Q: The target is a YCII-related domain-containing protein from leotiomyceta: MSSSAPTKEWLVQIPDHPNALDKRLAVRPQHLDGLKPKIDAGIVVFGGATLSKQPAEGEGPDMTGSVMLIKANTEEEVREFLENDPYTKGGAWNPKEAKIWPFKCAVRSAL

The starting nanobody is: DVQLVESGGGLVQAGGSLRLSCAASGFTFSDYWMYWGRQAPGKGREWVSDIESDGRYTYYASSVKGRFTISRDNAKNTLYLQMNNLKPEDTALYYCVKDINPLLRGSGAVWGQGTQVTVSS

Structure prediction before any mutation:
């Protein structure tokens, strides 16, 4: 029985497969739909895309992966989270190259 | 209720152009990413193009990049897709989608009914 929300924090960096931007954008709605309840529950604390470069004027961001701060009891739970995400199932995220650090967040601001 | 109504489809010869519109109502249009998808007969849904809430950034599937232009007019609650240099493989039912905004409560993705585009050779 899970009687309490997890309190341990994990910083996750997960790259996309090469040339995966089309695949990422194709499943982004499903990814965000699956994240919404986890965001509301405080499980996903922040998230965003990594970029190959800062875009020039008129240029869209070239997204290359994700960084997230996730609450979970174990690293294995974080890896399961990544494996089951539509970004992984749709061929965007490369979970084999994910990096997961136990993390102690000291500062963050709201958007 | 959220409603998305696409228009502007039709029959066009290869090399031609069409402009699709999607009239949106029932939500704060400027709070959401919008996108176009398409479905060719007997095939799965294909993502075509996204536009961010304020129109600042746009994204395209590789198959349409350079030929299609997504835009939005937040004052008119309308999403557009300008399609140039159309090819027979662009033949599909085109639909617009209100994306989820994960920062807003009660927001879910909503799909339009679609408008048919048929490109003859």
């Amino acid at each position: 029985m899970s009687s309490s929300a997890p309190t341990k924090e994990w910083l996750v960096q997960i790259p996309d497969h090469p040339n995966a931007l089309d695949k990422r954008l194709a499943v982004r709605p499903q990814h965000l739909d699956g994240l919404k309840p986890k965001i509301d529950a405080g499980i996903v604390v922040f998230g965003g895309a990594t970029l190959s470069k800062q875009p020039a004027e008129g240029e869209g961001p070239d997204m290359t992966g994700s960084v997230m701060l996730i609450k979970a009891n174990t690293e294995e739970e974080v890896r399961e989270f990544l494996e089951n995400d539509p970004y992984t199932k749709g061929g965007a995220w490369n979970p084999k190259e994910a990096k997961i650090w136990p993390f102690k967040c000291a500062v963050r601001s709201a958007l | 209720d959220v409603q998305l109504v696409e228009s502007g489809g039709g029959l066009v010869q290869a090399g031609g152009s069409l402009r699709l519109s999607c009239a949106a109502s029932g939500f704060t249009f400027s709070d959401y990413w919008m996108y176009w998808g398409r479905q060719a007969p007997g095939k799965g849904r294909e993502w075509v193009s996204d536009i961010e809430s304020d129109g600042r950034y746009t994204y395209y599937a590789s198959s349409v990049k350079g030929r299609f232009t997504i835009s939005r007019d937040n004052a008119k609650n309308t999403l557009y897709l300008q399609m140039n240099n159309l090819k027979p493989e662009d033949t599909a039912l085109y639909y617009c989608v209100k994306d989820i905004n994960p920062l807003l409560r009660g927001s879910g993705a909503v799909w339009g009914q679609g408008t048919q585009v048929t490109v003859s050779s």

Where is the site?

A: It spans a helical stretch from target Asp22 to Ile39 and nearby loops. Numbering runs sequentially along each chain, without an antibody scheme. All structures and binding effects here are computed, and only experiments could confirm them.

Q: How does D99R/I100P, in CDR3, fare?

A: It ranks lower than the start, and its pose is uncertain. Binder Asp99 forms a salt bridge with target Arg28, while Ile100 lies against target Leu32, Asp33 and Lys36. Repulsion between arginines is plausible, but either replacement could be responsible.

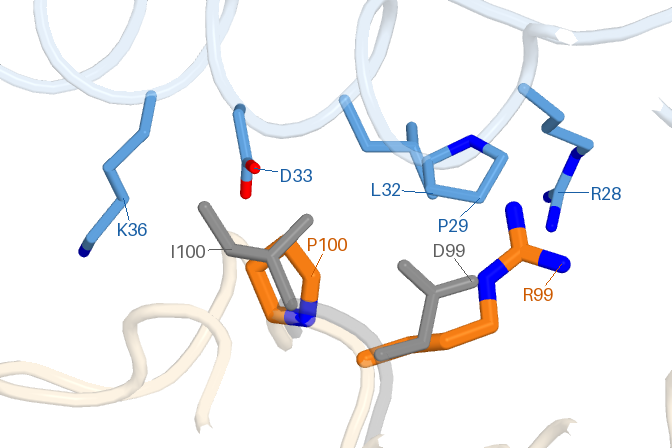
D99R/I100P near target Arg28, Leu32 and Lys36, with old side chains gray, new ones orange and target residues blue. Dashes in these pictures mark polar contacts in a single prediction; the description keeps to bonds found in a majority of the models.

Q: What about W33S, in CDR1?

A: Predicted binding is weaker. Binder Trp33 rests against target Arg28, and aromatic rings pair well with arginine's flat, charged end. Serine offers no such surface, though the mutant has no reliable pose to inspect.

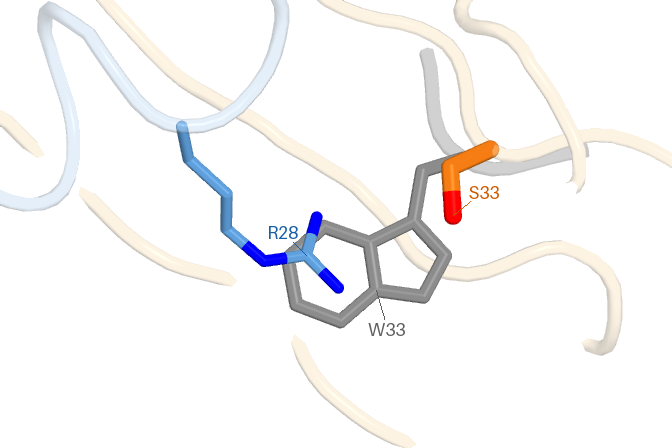
W33S beside target Arg28.

Q: And W33A?

A: This also ranks lower, with no settled pose. Since a small nonpolar residue falls short too, the missing ring is a likelier cause than serine's polarity.

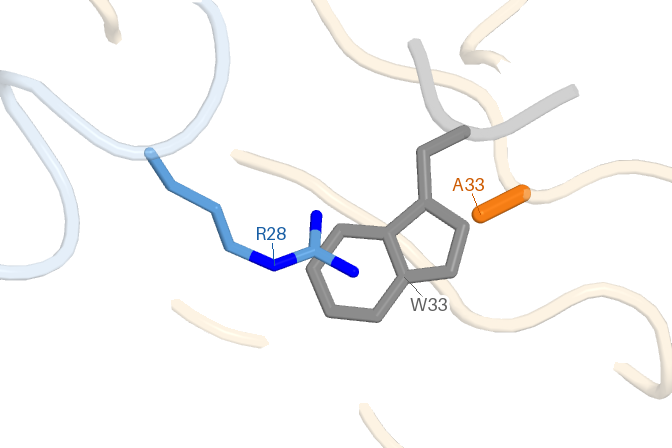
W33A beside target Arg28.

Q: What happens with W33A/A109E?

A: The pair ranks below the start and cannot be placed confidently. Binder Ala109, in CDR3, has no consistent target contact. W33A already hurts alone, so the glutamate's effect is unclear.

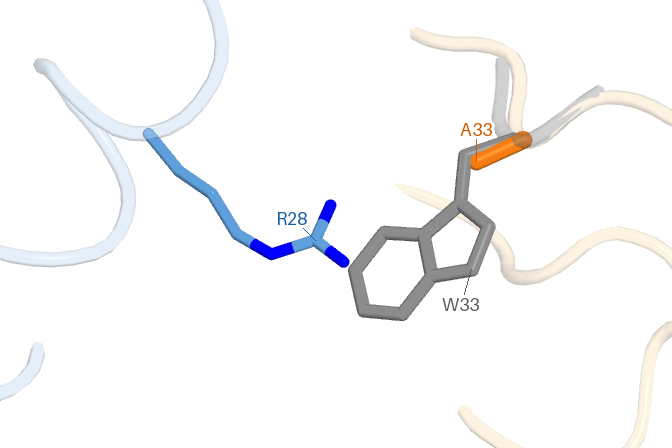
The W33A replacement of this pair, with target Arg28.

Q: How about L104F, in CDR3?

A: It weakens predicted binding. Binder Leu104 hydrogen-bonds to target Lys36 through its backbone, which phenylalanine could also do. With the new pose uncertain, the contacts do not explain the drop.

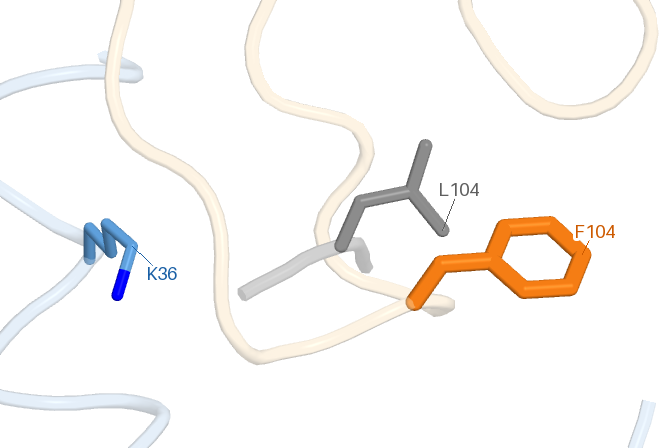
L104F near target Lys36.

Q: And W33P/L103G, across CDR1 and CDR3?

A: The mutant ranks lower, its placement unresolved. It gives up the ring against target Arg28 and a leucine that grazes target Leu111. Both replacements may also alter loop shape.

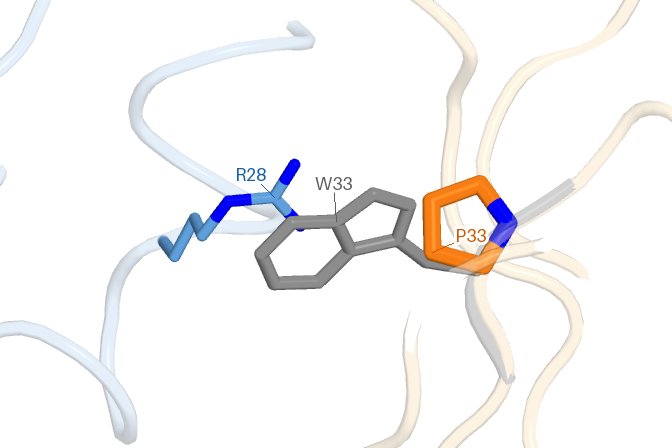
W33P near target Arg28, overlaid on the starting pose.

Q: What does N101S/R105N do in CDR3?

A: Predicted binding is weaker. Binder Asn101 has no stable target contact and Arg105 only brushes target Lys36. Without a dependable mutant pose, the cause stays open.

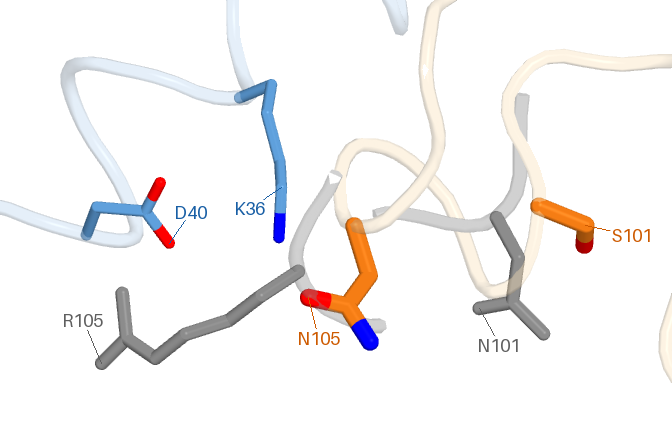
N101S/R105N near target Lys36 and Asp40, overlaid on the starting pose.

Q: And P102M, in the same loop?

A: It ranks lower, with no clear binding geometry. Binder Pro102 nestles against target Leu32 and Ile39, and its backbone hydrogen-bonds to target Lys36. Methionine is also nonpolar, so proline's compact, rigid ring may be what matters.

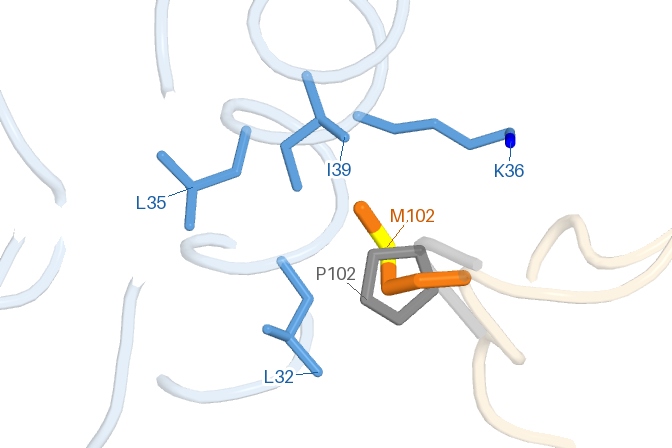
P102M among target Leu32, Leu35, Lys36 and Ile39.

Q: In CDR2, what about T58N/Y59M?

A: This pair weakens predicted binding and leaves the pose in doubt. Binder Tyr59 covers a nonpolar patch of target Leu25, Pro61 and Met63, whereas binder Thr58 makes no lasting contact. Losing the ring is the likelier cost, though it is not isolated.

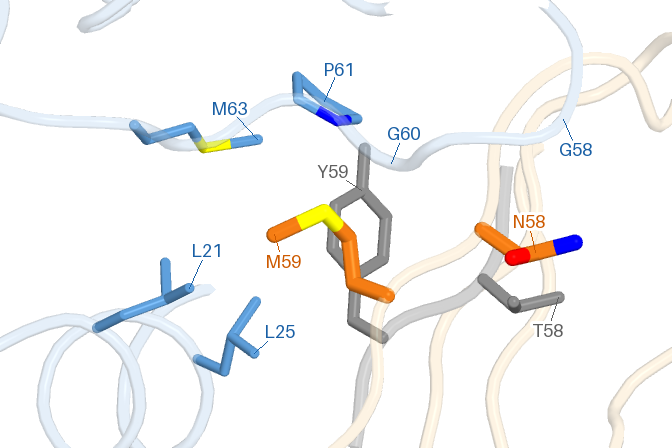
T58N/Y59M near target Leu25, Pro61 and Met63.

Q: How does L104Q/R105Y, in CDR3, compare?

A: It ranks below the start. The original residues offer only a backbone hydrogen bond and a glancing touch to target Lys36. The mutant's arrangement is uncertain, so contacts say little about why.

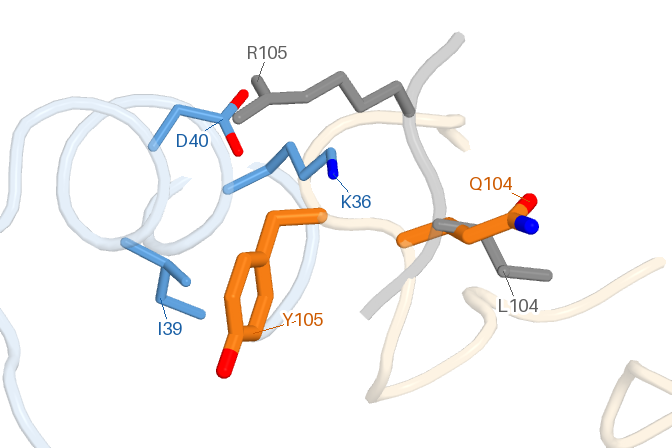
L104Q/R105Y near target Lys36, Ile39 and Asp40, overlaid on the starting pose.

Q: What about P102S?

A: Predicted binding is weaker, with no trustworthy pose. Like methionine, serine lacks the ring that meets target Leu32 and Ile39, again suggesting a need for proline's shape.

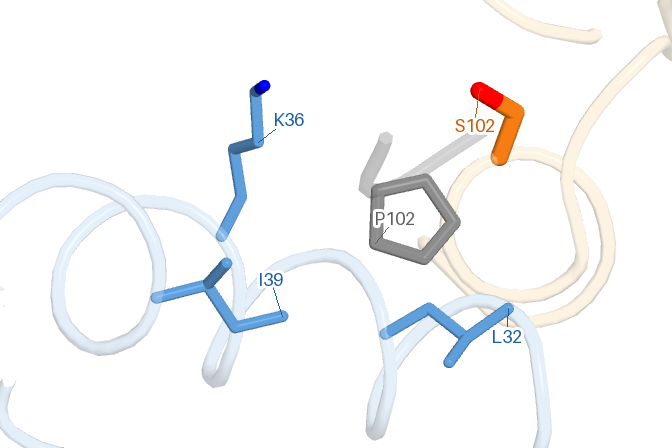
P102S near target Leu32, Lys36 and Ile39, overlaid on the starting pose.

Q: And L103G alone?

A: It ranks lower, and its position is unsettled. Binder Leu103 hardly reaches target Leu111, so glycine may cost more by loosening CDR3 than by removing that contact.

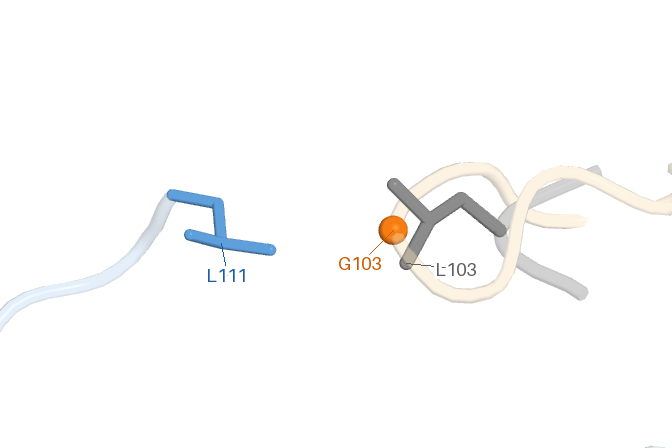
L103G beside target Leu111.

Q: What does N101F do?

A: It weakens predicted binding. Binder Asn101 has no persistent target contact to lose, and phenylalanine cannot be placed reliably. Together with N101S/R105N, this might reflect a role for asparagine in shaping the loop.

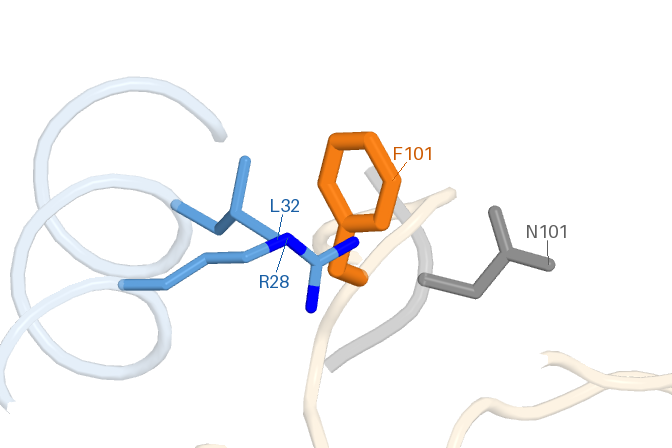
N101F near target Arg28 and Leu32, overlaid on the starting pose.

Q: How about Y57M/Y59P, in CDR2?

A: The mutant ranks lower and has no well-defined pose. Binder Tyr57 lies along the target loop at Pro55, Glu59, Gly60 and Pro61, and binder Tyr59 also meets Pro61. Aromatic rings stack well on prolines, so removing both plausibly costs that fit.

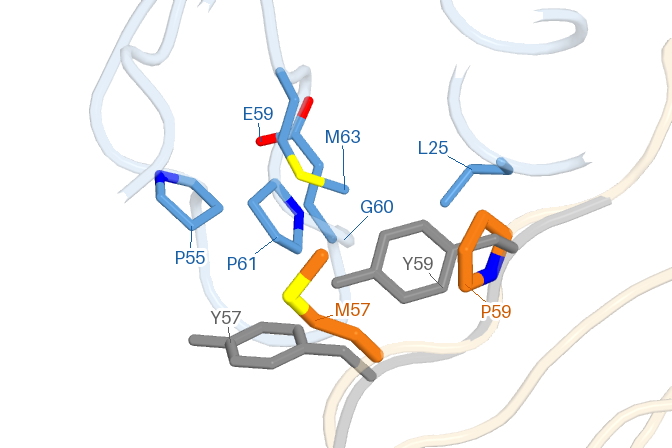
Y57M/Y59P near target Leu25, Pro55, Pro61 and Met63, overlaid on the starting pose.

Q: And I100E?

A: Predicted binding is weaker, so the start remains the running best. Glutamate would put a negative charge where isoleucine meets the target's nonpolar Leu32 and acidic Asp33. That seems a poor match, although the new pose is uncertain.

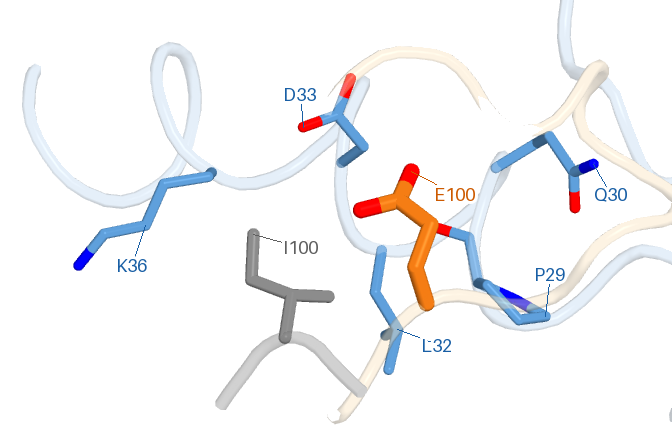
I100E near target Leu32, Asp33 and Lys36, overlaid on the starting pose.

Q: What about D50Y, in CDR2?

A: It ranks higher and becomes the running best. Binder Asp50 scarcely touches target Leu25, whereas Tyr50 presses against it and hydrogen-bonds to its backbone. Tyrosine's reach, nonpolar ring and polar tip appear to suit this spot. Elsewhere, framework Trp47 gains a hydrogen bond to the backbone of target Asp22, while binder Pro102 loses its bond to target Lys36.

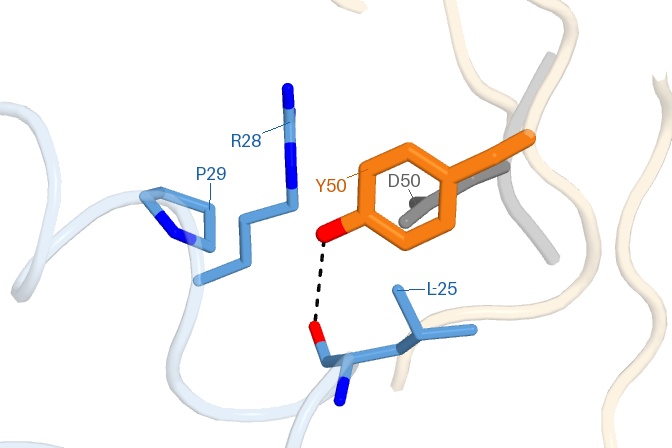
D50Y beside target Leu25, Arg28 and Pro29.

Q: With Tyr50 kept, how does D99Y fare?

A: It ranks far lower, so Asp99 stays. Tyrosine trades the salt bridge with target Arg28 for contact with target Pro29. Binder Trp47 also loses its hydrogen bond and packing with target Asp22, and binder Leu104 its bond to target Lys36. The charge pair may therefore anchor the wider interface, which fits D99R/I100P too.

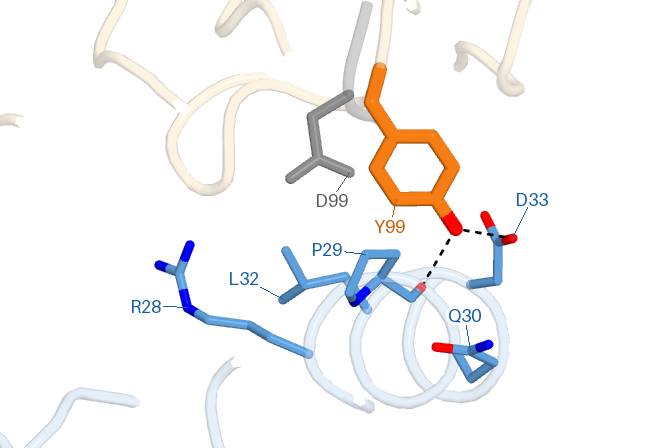
D99Y near target Arg28, Pro29 and Leu32.

Q: And I100P/A109T, in CDR3?

A: Predicted binding is stronger, and both replacements join D50Y in the running best. Where Ile100 meets target Leu32 and Lys36, Pro100 sits against target Pro29, Leu32 and Asp33. Binder Thr109 adds contacts alanine lacks, touching target Pro29 and hydrogen-bonding to Asp33, as suits a side chain with both a methyl and a hydroxyl. Binder Pro102 regains its bond to target Lys36, while framework Ser62 loses its hydrogen bonds to target Asp22.

Neither replacement can be credited alone. Still, proline's presence here suggests that arginine is the liability in D99R/I100P.

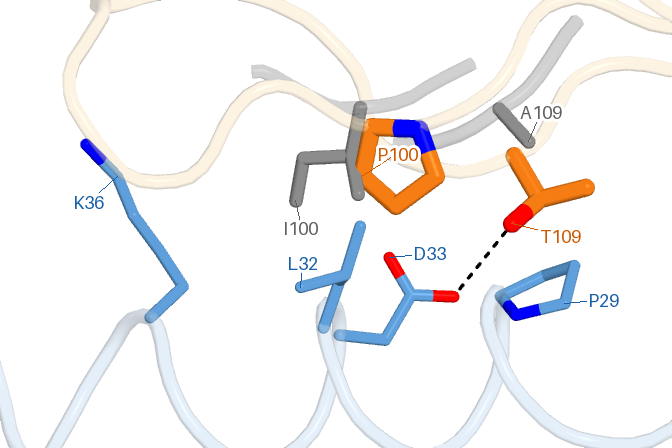
I100P/A109T beside target Pro29, Leu32, Asp33 and Lys36.

Q: On that background, what does Y35H do in CDR1?

A: It ranks higher and is carried forward. Binder Tyr35 rests on target Pro29, while the smaller histidine only skims it, so the contacts do not explain the gain.

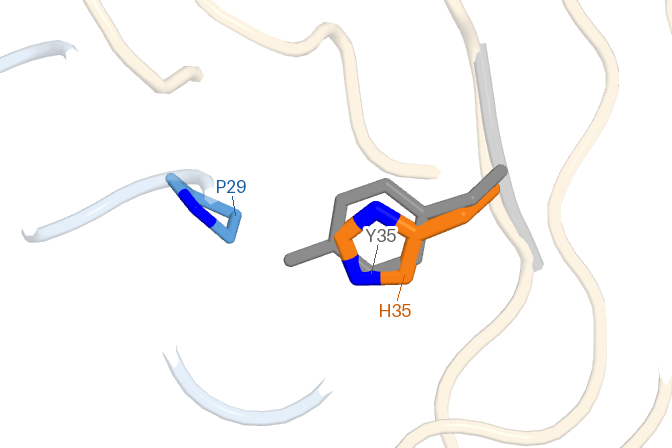
Y35H beside target Pro29.

Q: Which design is best overall?

A: Y35H/D50Y/I100P/A109T, which ranks far higher than the start and has a confidently predicted interface. Its sequence is: DVQLVESGGGLVQAGGSLRLSCAASGFTFSDYWMHWGRQAPGKGREWVSYIESDGRYTYYASSVKGRFTISRDNAKNTLYLQMNNLKPEDTALYYCVKDPNPLLRGSGTVWGQGTQVTVSS

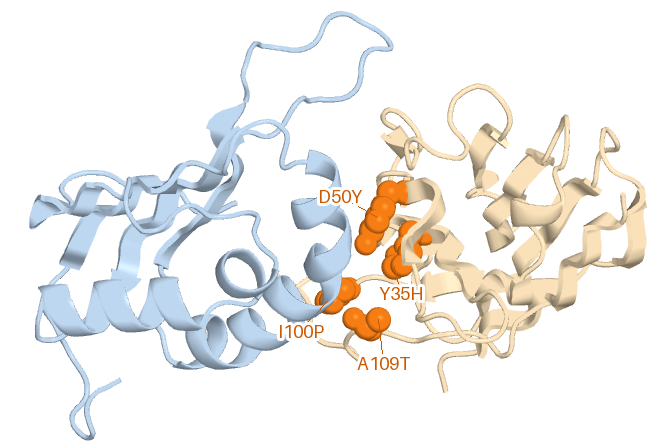
The whole complex, with the target pale blue, the binder pale orange and the Y35H/D50Y/I100P/A109T side chains as orange spheres.

Q: What does this target want from a binder?

A: The predictions favor an acid and an aromatic ring at target Arg28, supplied by binder Asp99 and Trp33. They also favor broad aromatics at binder Trp47, Tyr50, Tyr57 and Tyr59, covering the target's Leu25 region and Pro61 loop. Along the target helix from Pro29 to Ile39, they prefer compact CDR3 residues: Pro102, and Pro100 together with the hydrogen-bonding Thr109. At binder position 35, histidine ranks above tyrosine.

They disfavor giving up the salt bridge, shrinking Trp33, replacing the CDR2 tyrosines or putting glutamate at binder position 100. Every mutant touching binder residues 101 to 105 also ranks lower, so sparse target contact does not mean a position is free to change.